User: The target is a glutaredoxin family protein from Nevskia sp.: MADTSALTLLSREGCGLCEEFHEAFAAACPDLLPRLTVADVDSRAGWAGRWGKVIPVLIDDHGTLLCETFFDEHRLRAALADGAGR

The starting binder is a nanobody: QVQLQESGGGLVQAGGSLRLSCAASGTTFSIRAAGWYRQAPGKERELVAGINSADITVYADSVKSRFTISRDNAKNTVYLQMNSLKPEDTAVYYCAANFEGSGSDLYWGQGTQVTVSS

Folding the sequences together gives this model.
Amino acid sequence: MADTSALTLLSREGCGLCEEFHEAFAAACPDLLPRLTVADVDSRAGWAGRWGKVIPVLIDDHGTLLCETFFDEHRLRAALADGAGR
Amino acid sequence: QVQLQESGGGLVQAGGSLRLSCAASGTTFSIRAAGWYRQAPGKERELVAGINSADITVYADSVKSRFTISRDNAKNTVYLQMNSLKPEDTAVYYCAANFEGSGSDLYWGQGTQVTVSS
């Protein structure tokens, strides 16, 4: 059964890399786009400390890193497949 | 003004190698993340390789194991070593970078042509 859990893109206002990542995600993965939420990495101290220097970061609802900095469809889909086996 | 200048492109035979360089100027800040993108005529720009401040790298499947991204922080420069080049690697290669202390802005170079002949 396909995993329908939320995907969160950790971002920051004015982040050009985040904009590029989001556009690439939307173009390559329209099937996953309904699951995507964009959130401010600074909105939680745990996120800011861990991810603030490496945004954009895409995580699942368990906080598992799926893809970071530059969009990579293959890495994303492989990570989702591994997460489905958990 | 921040500028990224690509160099190292050119014409090379299939199976050959090139090393691209992307030098940052017009800023006192170090590169925090950098990537190489390419665009062939009639195709969309695609990410080829990227590296972040923790030295985490990503590569497009089409270039995996043949291309290596690296950086030299002292020179504020990013490199793309391209080995085992194929005609399908022919494109304009663009450097893009984000700098420490400049927020999350992404800056782009003007591109360098790589042409791989069979």

Where do they meet?

Advisor: The structures here are computed, so every effect on binding is a prediction rather than a measurement. Numbering runs sequentially along each chain, with no antibody scheme.

On one side, binder Leu47 and Val58 rest against target Phe70, binder Asn52 hydrogen-bonds to target Thr69, and binder Ile56 and Asp61 meet target Glu68 and His74, respectively. On the other, the binder's CDR3 loop covers target Cys15, Gly16 and Leu17, while framework Trp108 lies against target Glu20.

User: What do the binder mutations p.Tyr59Arg and p.Leu106Ile do?

Advisor: They are predicted to destabilize the complex severely. Tyr59 in CDR2 has no lasting contact, whereas Leu106 in CDR3 covers target Gly16 and Leu17. Isoleucine branches nearer the backbone and may fit that helical surface poorly, but the variant cannot be placed reliably and either mutation could be responsible. The start remains the incumbent, the best design so far.

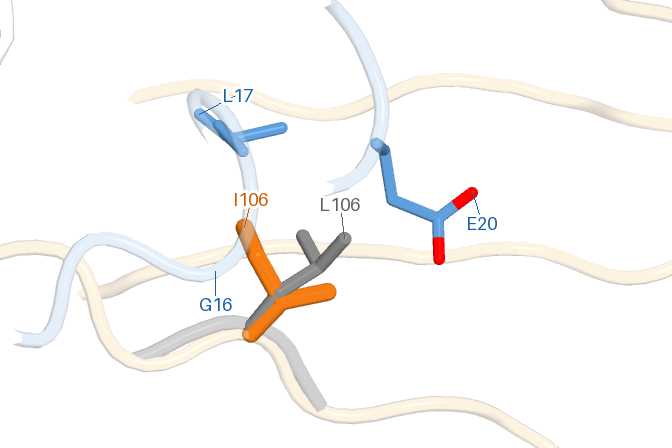
The p.Leu106Ile mutation is overlaid on the earlier pose, with the old side chain gray, the new one orange, and target Gly16, Leu17 and Glu20 blue. Here and below, any dashes link polar atoms that lie close in one sampled model; the text counts only contacts that most of the models share.

User: What about p.Ala34Gly with p.Gly50Ser?

Advisor: This pair is predicted to be very damaging and is dropped. Ala34 in CDR1 and Gly50 in CDR2 both graze target Phe70. Removing a methyl group and adding a hydroxyl may make that ring's surroundings less hydrophobic, though there is no dependable pose to check.

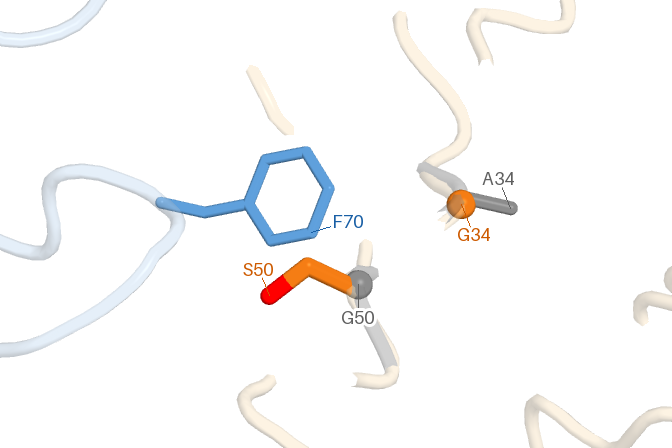
Mutations p.Ala34Gly and p.Gly50Ser are laid onto the earlier pose beside target Phe70.

User: And p.Ala34Glu with p.Gly50Glu?

Advisor: Strong destabilization is predicted, so the incumbent stays. Two tiny residues bordering target Phe70 become larger and charged, and the binder's placement turns uncertain. Burying carboxylates beside a nonpolar ring is plausibly costly.

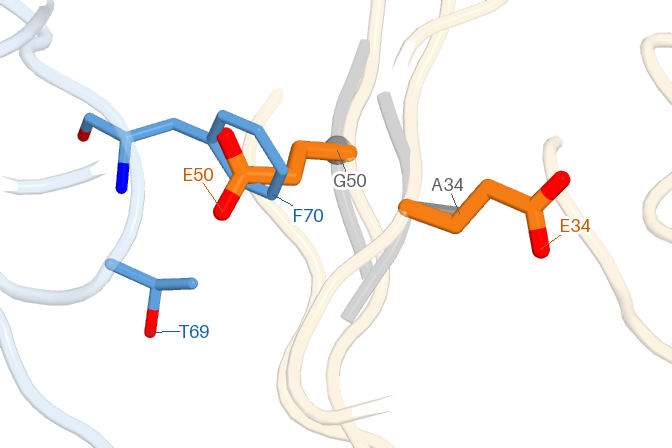
Mutations p.Ala34Glu and p.Gly50Glu are overlaid on the earlier pose near target Thr69 and Phe70.

User: How do p.Thr57Leu and p.Leu106Asn fare?

Advisor: They are predicted to be damaging, and neither is kept. Thr57 in CDR2 has no consistent partner, while polar asparagine may be a poor substitute for leucine against target Gly16 and Leu17. With two mutations and no trustworthy pose, that remains an inference.

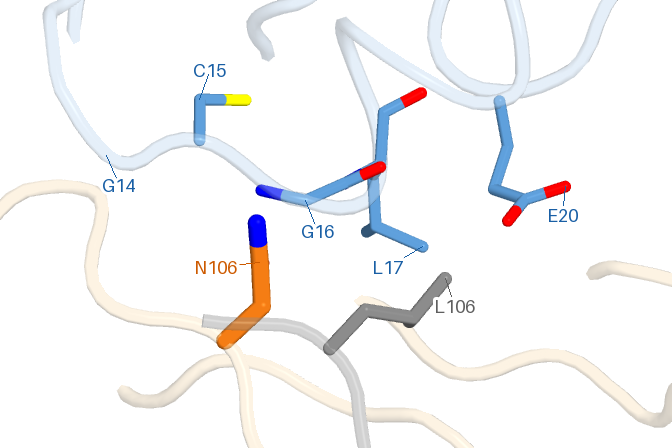
The p.Leu106Asn mutation appears with target Cys15, Gly16, Leu17 and Glu20.

User: What does p.Asp105Leu do alone?

Advisor: It is predicted to stabilize the complex, and this variant becomes the incumbent. This CDR3 position only brushes target Gly14 before and after, so the contacts do not explain the gain. Shedding a negative charge at the interface's edge is one possible reason.

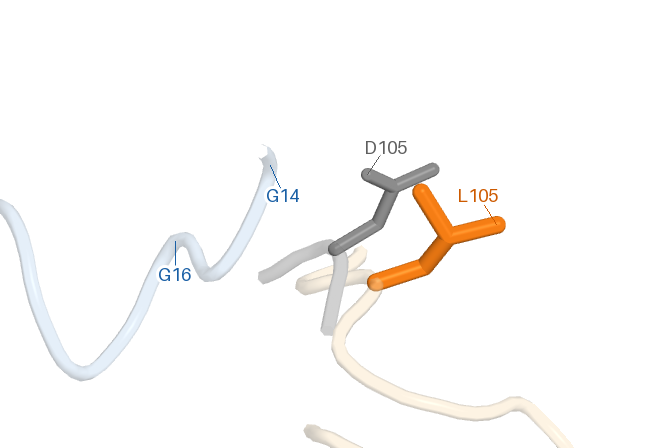
The p.Asp105Leu mutation is shown near target Gly14 and Gly16.

User: What happens on adding p.Ala34Ile and p.Gly35Pro?

Advisor: These CDR1 mutations are predicted to destabilize the complex and are discarded. Ile34 still only grazes target Phe70, but Pro35 presses against target Leu17 and Phe70, where glycine hardly reaches the ring. Binder Ile56 gains packing against target Glu68, while binder Trp108 loses target Glu20. That loss, or proline's backbone constraint, may outweigh the added contact.

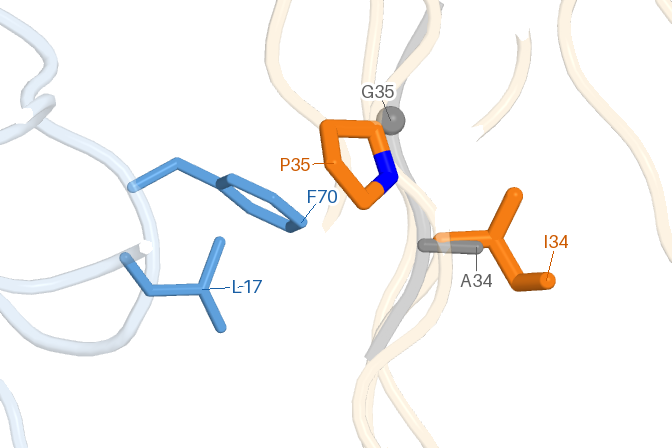
Mutations p.Ala34Ile and p.Gly35Pro appear with target Leu17 and Phe70.

User: What about p.Ile56Asn with p.Leu105Asp?

Advisor: The combination is predicted to be highly damaging, so Ile56 and Leu105 stay. In the incumbent, Ile56 in CDR2 lightly touches target Glu68 and Arg75, and Leu105 skims target Gly14. The variant has no clear placement. Restoring aspartate undoes the earlier gain and probably contributes, but asparagine's share is unknown.

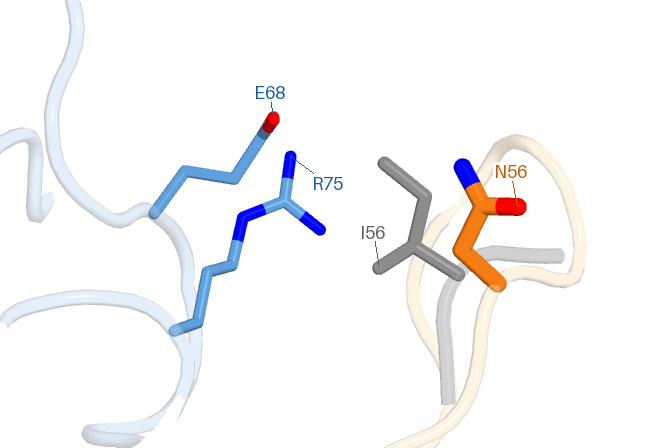
The p.Ile56Asn mutation is laid onto the earlier pose near target Glu68 and Arg75.

User: And p.Arg32Tyr with p.Ile56His?

Advisor: This variant is predicted to destabilize the complex and is set aside. Arg32 in CDR1 hydrogen-bonds to the backbone of target Ile55, whereas tyrosine lies against target Val54 and bonds to its backbone. Binder His56 adds a hydrogen bond to target Glu68. These contacts look reasonable and leave the decline unexplained.

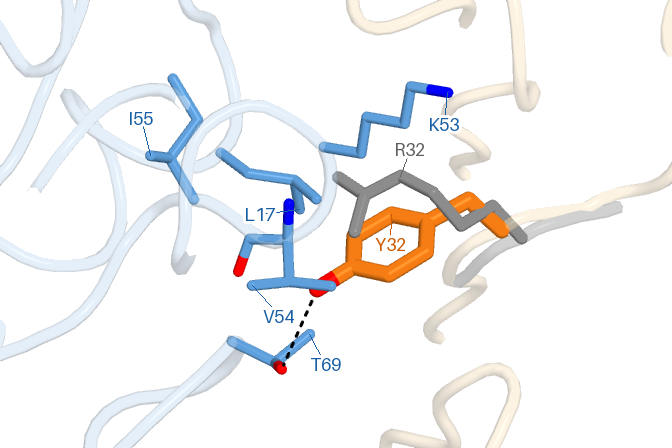
The p.Arg32Tyr mutation is shown with target Lys53, Val54, Ile55 and Thr69.

User: How about p.Asn52Tyr and p.Ser104Ile?

Advisor: They are predicted to be severely damaging, and the incumbent holds. Asn52 in CDR2 nestles against target Thr69 and hydrogen-bonds to it. Ser104 in CDR3 bonds to target Arg12, touches target Cys15 and shares a backbone hydrogen bond with target Gly16. Bulkier side chains could disrupt either close fit, but the variant's pose is too uncertain to say which.

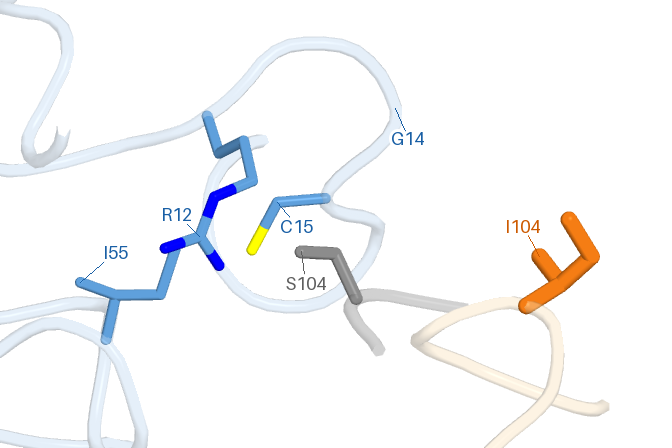
The p.Ser104Ile mutation is overlaid on the earlier pose near target Arg12, Gly14 and Cys15.

User: What do p.Gly35Lys and p.Asn52Arg do?

Advisor: The prediction is a large destabilization, so neither carries forward. No convincing pose emerges. Lysine may crowd the space where Gly35 borders target Phe70, and arginine may be too long to reproduce asparagine's bond to target Thr69.

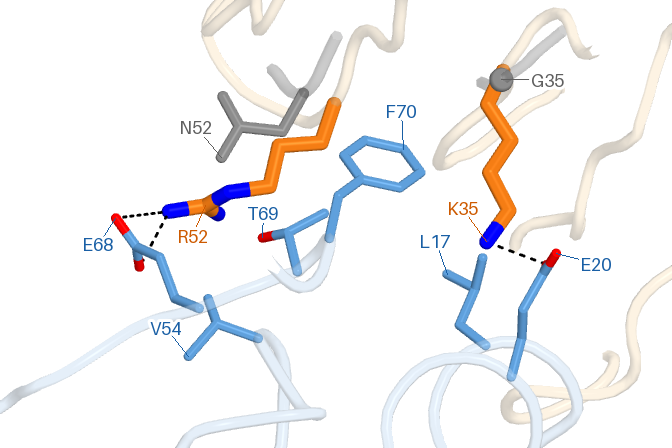
Mutations p.Gly35Lys and p.Asn52Arg appear with target Leu17, Glu68, Thr69 and Phe70.

User: And p.Ala34Leu with p.Ile56Thr?

Advisor: This pair is predicted to be tolerated, with essentially no change, and the incumbent stays. Binder position 34 still grazes target Phe70, and position 56 still skims target Glu68 and Arg75. Such loose contacts apparently leave room for some uncharged alternatives.

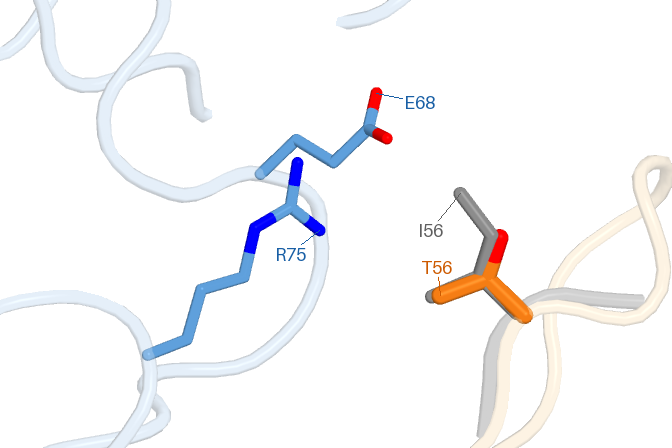
The p.Ile56Thr mutation is shown beside target Glu68 and Arg75.

User: What about p.Gly50Leu with p.Val58Asn?

Advisor: These CDR2 mutations are predicted to destabilize the complex greatly and are dropped. In the incumbent, Gly50 borders target Phe70, while Val58 sits against target Phe70 and Asp72. Leucine may crowd the ring and asparagine may deprive it of hydrophobic cover, although the new arrangement is unresolved.

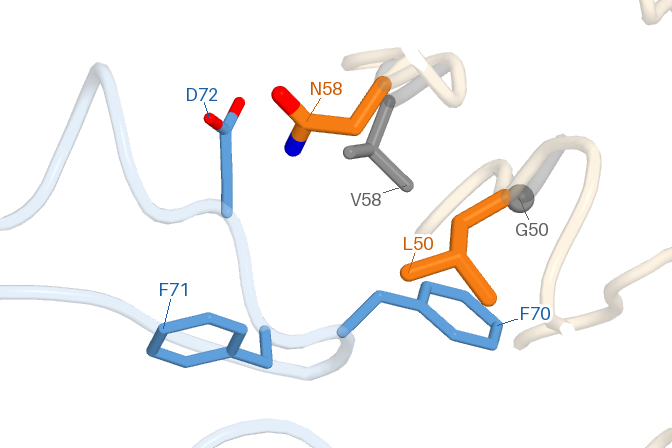
Mutations p.Gly50Leu and p.Val58Asn are laid onto the earlier pose near target Phe70, Phe71 and Asp72.

User: How does p.Ile56Arg fare by itself?

Advisor: It is predicted to be very damaging, so isoleucine stays. Arginine replaces light contact with target Glu68 and Arg75 by a salt bridge to that glutamate, which does not explain the loss. Repulsion from target Arg75, or the cost of confining a long charged side chain, may exceed the bridge's worth.

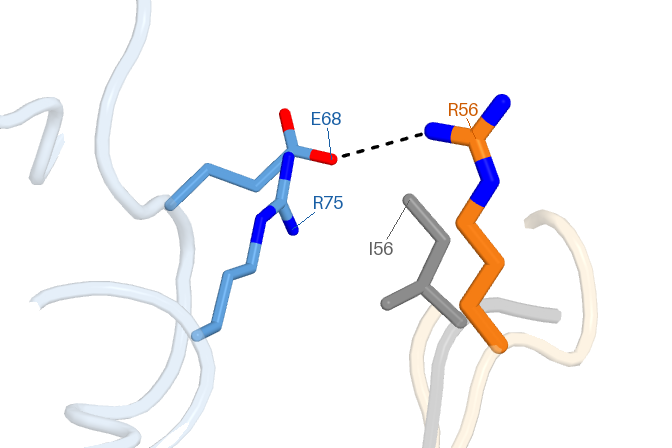
The p.Ile56Arg mutation appears with target Glu68 and Arg75.

User: What happens with p.Gly103Thr and p.Ser104Val?

Advisor: Together they are predicted to be advantageous, and both join the incumbent. Gly103 in CDR3 has no regular partner, but threonine hydrogen-bonds to target Arg12 and leans on target Lys53. Val104 trades serine's bond to target Arg12 for packing, keeping the contact with target Cys15 and the backbone bond to target Gly16. Binder Arg32 also gains a bond to the backbone of target Lys53. Threonine may take over the polar role while valine fills space, but neither is tested alone.

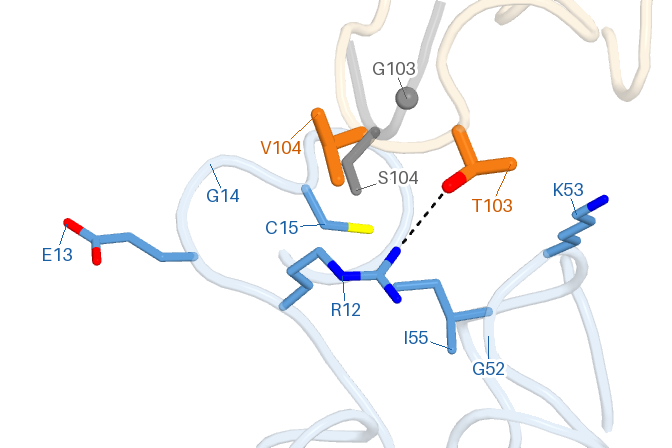
Mutations p.Gly103Thr and p.Ser104Val are shown with target Arg12, Cys15 and Lys53.

User: And p.Arg32Ser with p.Leu105Arg?

Advisor: This variant is predicted to stabilize the complex and takes over as incumbent. Ser32 gives up arginine's bond to the backbone of target Lys53, and Arg105 merely brushes target Gly14, where leucine by now has no stable contact. The gains lie in CDR2: Ser53 bonds to that same target backbone, Asn52 bonds to target Glu68, and Ile56 settles against that glutamate. A smaller residue 32 may let CDR2 approach, though the two effects cannot be separated.

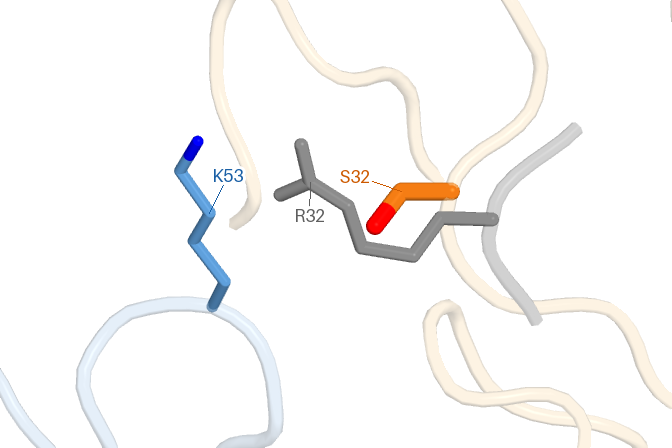
The p.Arg32Ser mutation appears beside target Lys53.

User: What about p.Ser32Trp with p.Val104Thr?

Advisor: They are predicted to be roughly neutral, leaving the incumbent in place. Trp32 lies against target Val54 and Thr69, where serine only skims target Lys53. Thr104 packs against target Gly14 instead of Arg12, retaining target Cys15 and the backbone bond to target Gly16. Binder Asn52 and Ser53 lose their newly gained hydrogen bonds, which may cancel the extra packing.

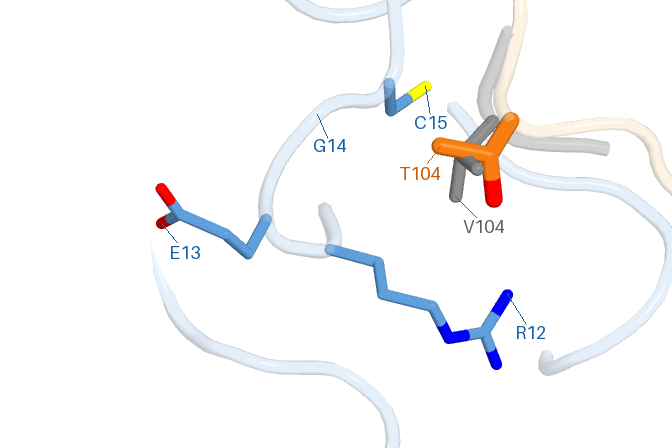
The p.Val104Thr mutation is shown with target Arg12, Glu13, Gly14 and Cys15.

User: Which design is best overall?

Advisor: It is this incumbent: QVQLQESGGGLVQAGGSLRLSCAASGTTFSISAAGWYRQAPGKERELVAGINSADITVYADSVKSRFTISRDNAKNTVYLQMNSLKPEDTAVYYCAANFEGSTVRLYWGQGTQVTVSS

Relative to the start, it carries p.Arg32Ser, p.Gly103Thr, p.Ser104Val and p.Asp105Arg. It is predicted to form a much more stable complex, with a confidently modelled interface.

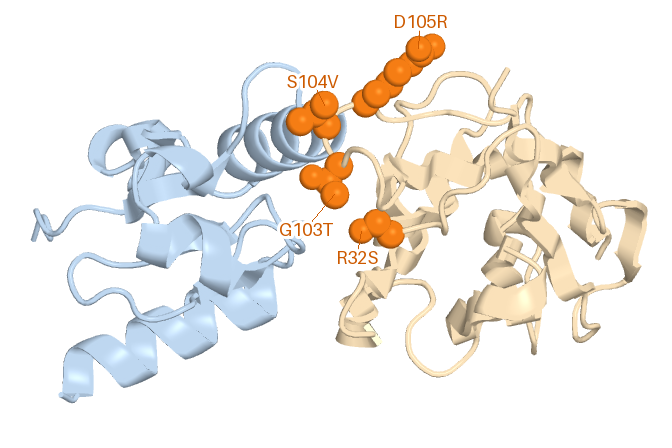
The whole final complex shows the target in pale blue, the binder in pale orange, and side chains differing from the start as orange spheres.

User: What does this target want from a binder?

Advisor: The predictions favor hydrophobic cover for target Phe70, supplied by binder Ala33, Leu47 and Val58. Beside it, they favor short polar side chains: binder Asn52 bonds to target Glu68 and Thr69, and binder Ser53 to the backbone of target Lys53. Binder Asp61 adds a bond to target His74, and uncharged Ile56 rests against target Glu68.

In CDR3, they favor Thr103 paired with a compact Val104, which fits against target Arg12 and Cys15 and keeps the backbone bond to target Gly16. Binder Leu106 covers target Gly16 and Leu17. Target Glu20 takes packing from framework Trp108 and a salt bridge from framework Arg45.

The clearest things to avoid in the binder are aspartate at 105 and arginine at 56. Paired mutations also argue, less directly, against charge at 34, proline or lysine at 35, enlarging Gly50 or Asn52, and replacing Val58 or Leu106. An added contact does not by itself mean stronger predicted binding, so each gain needs weighing against what it displaces.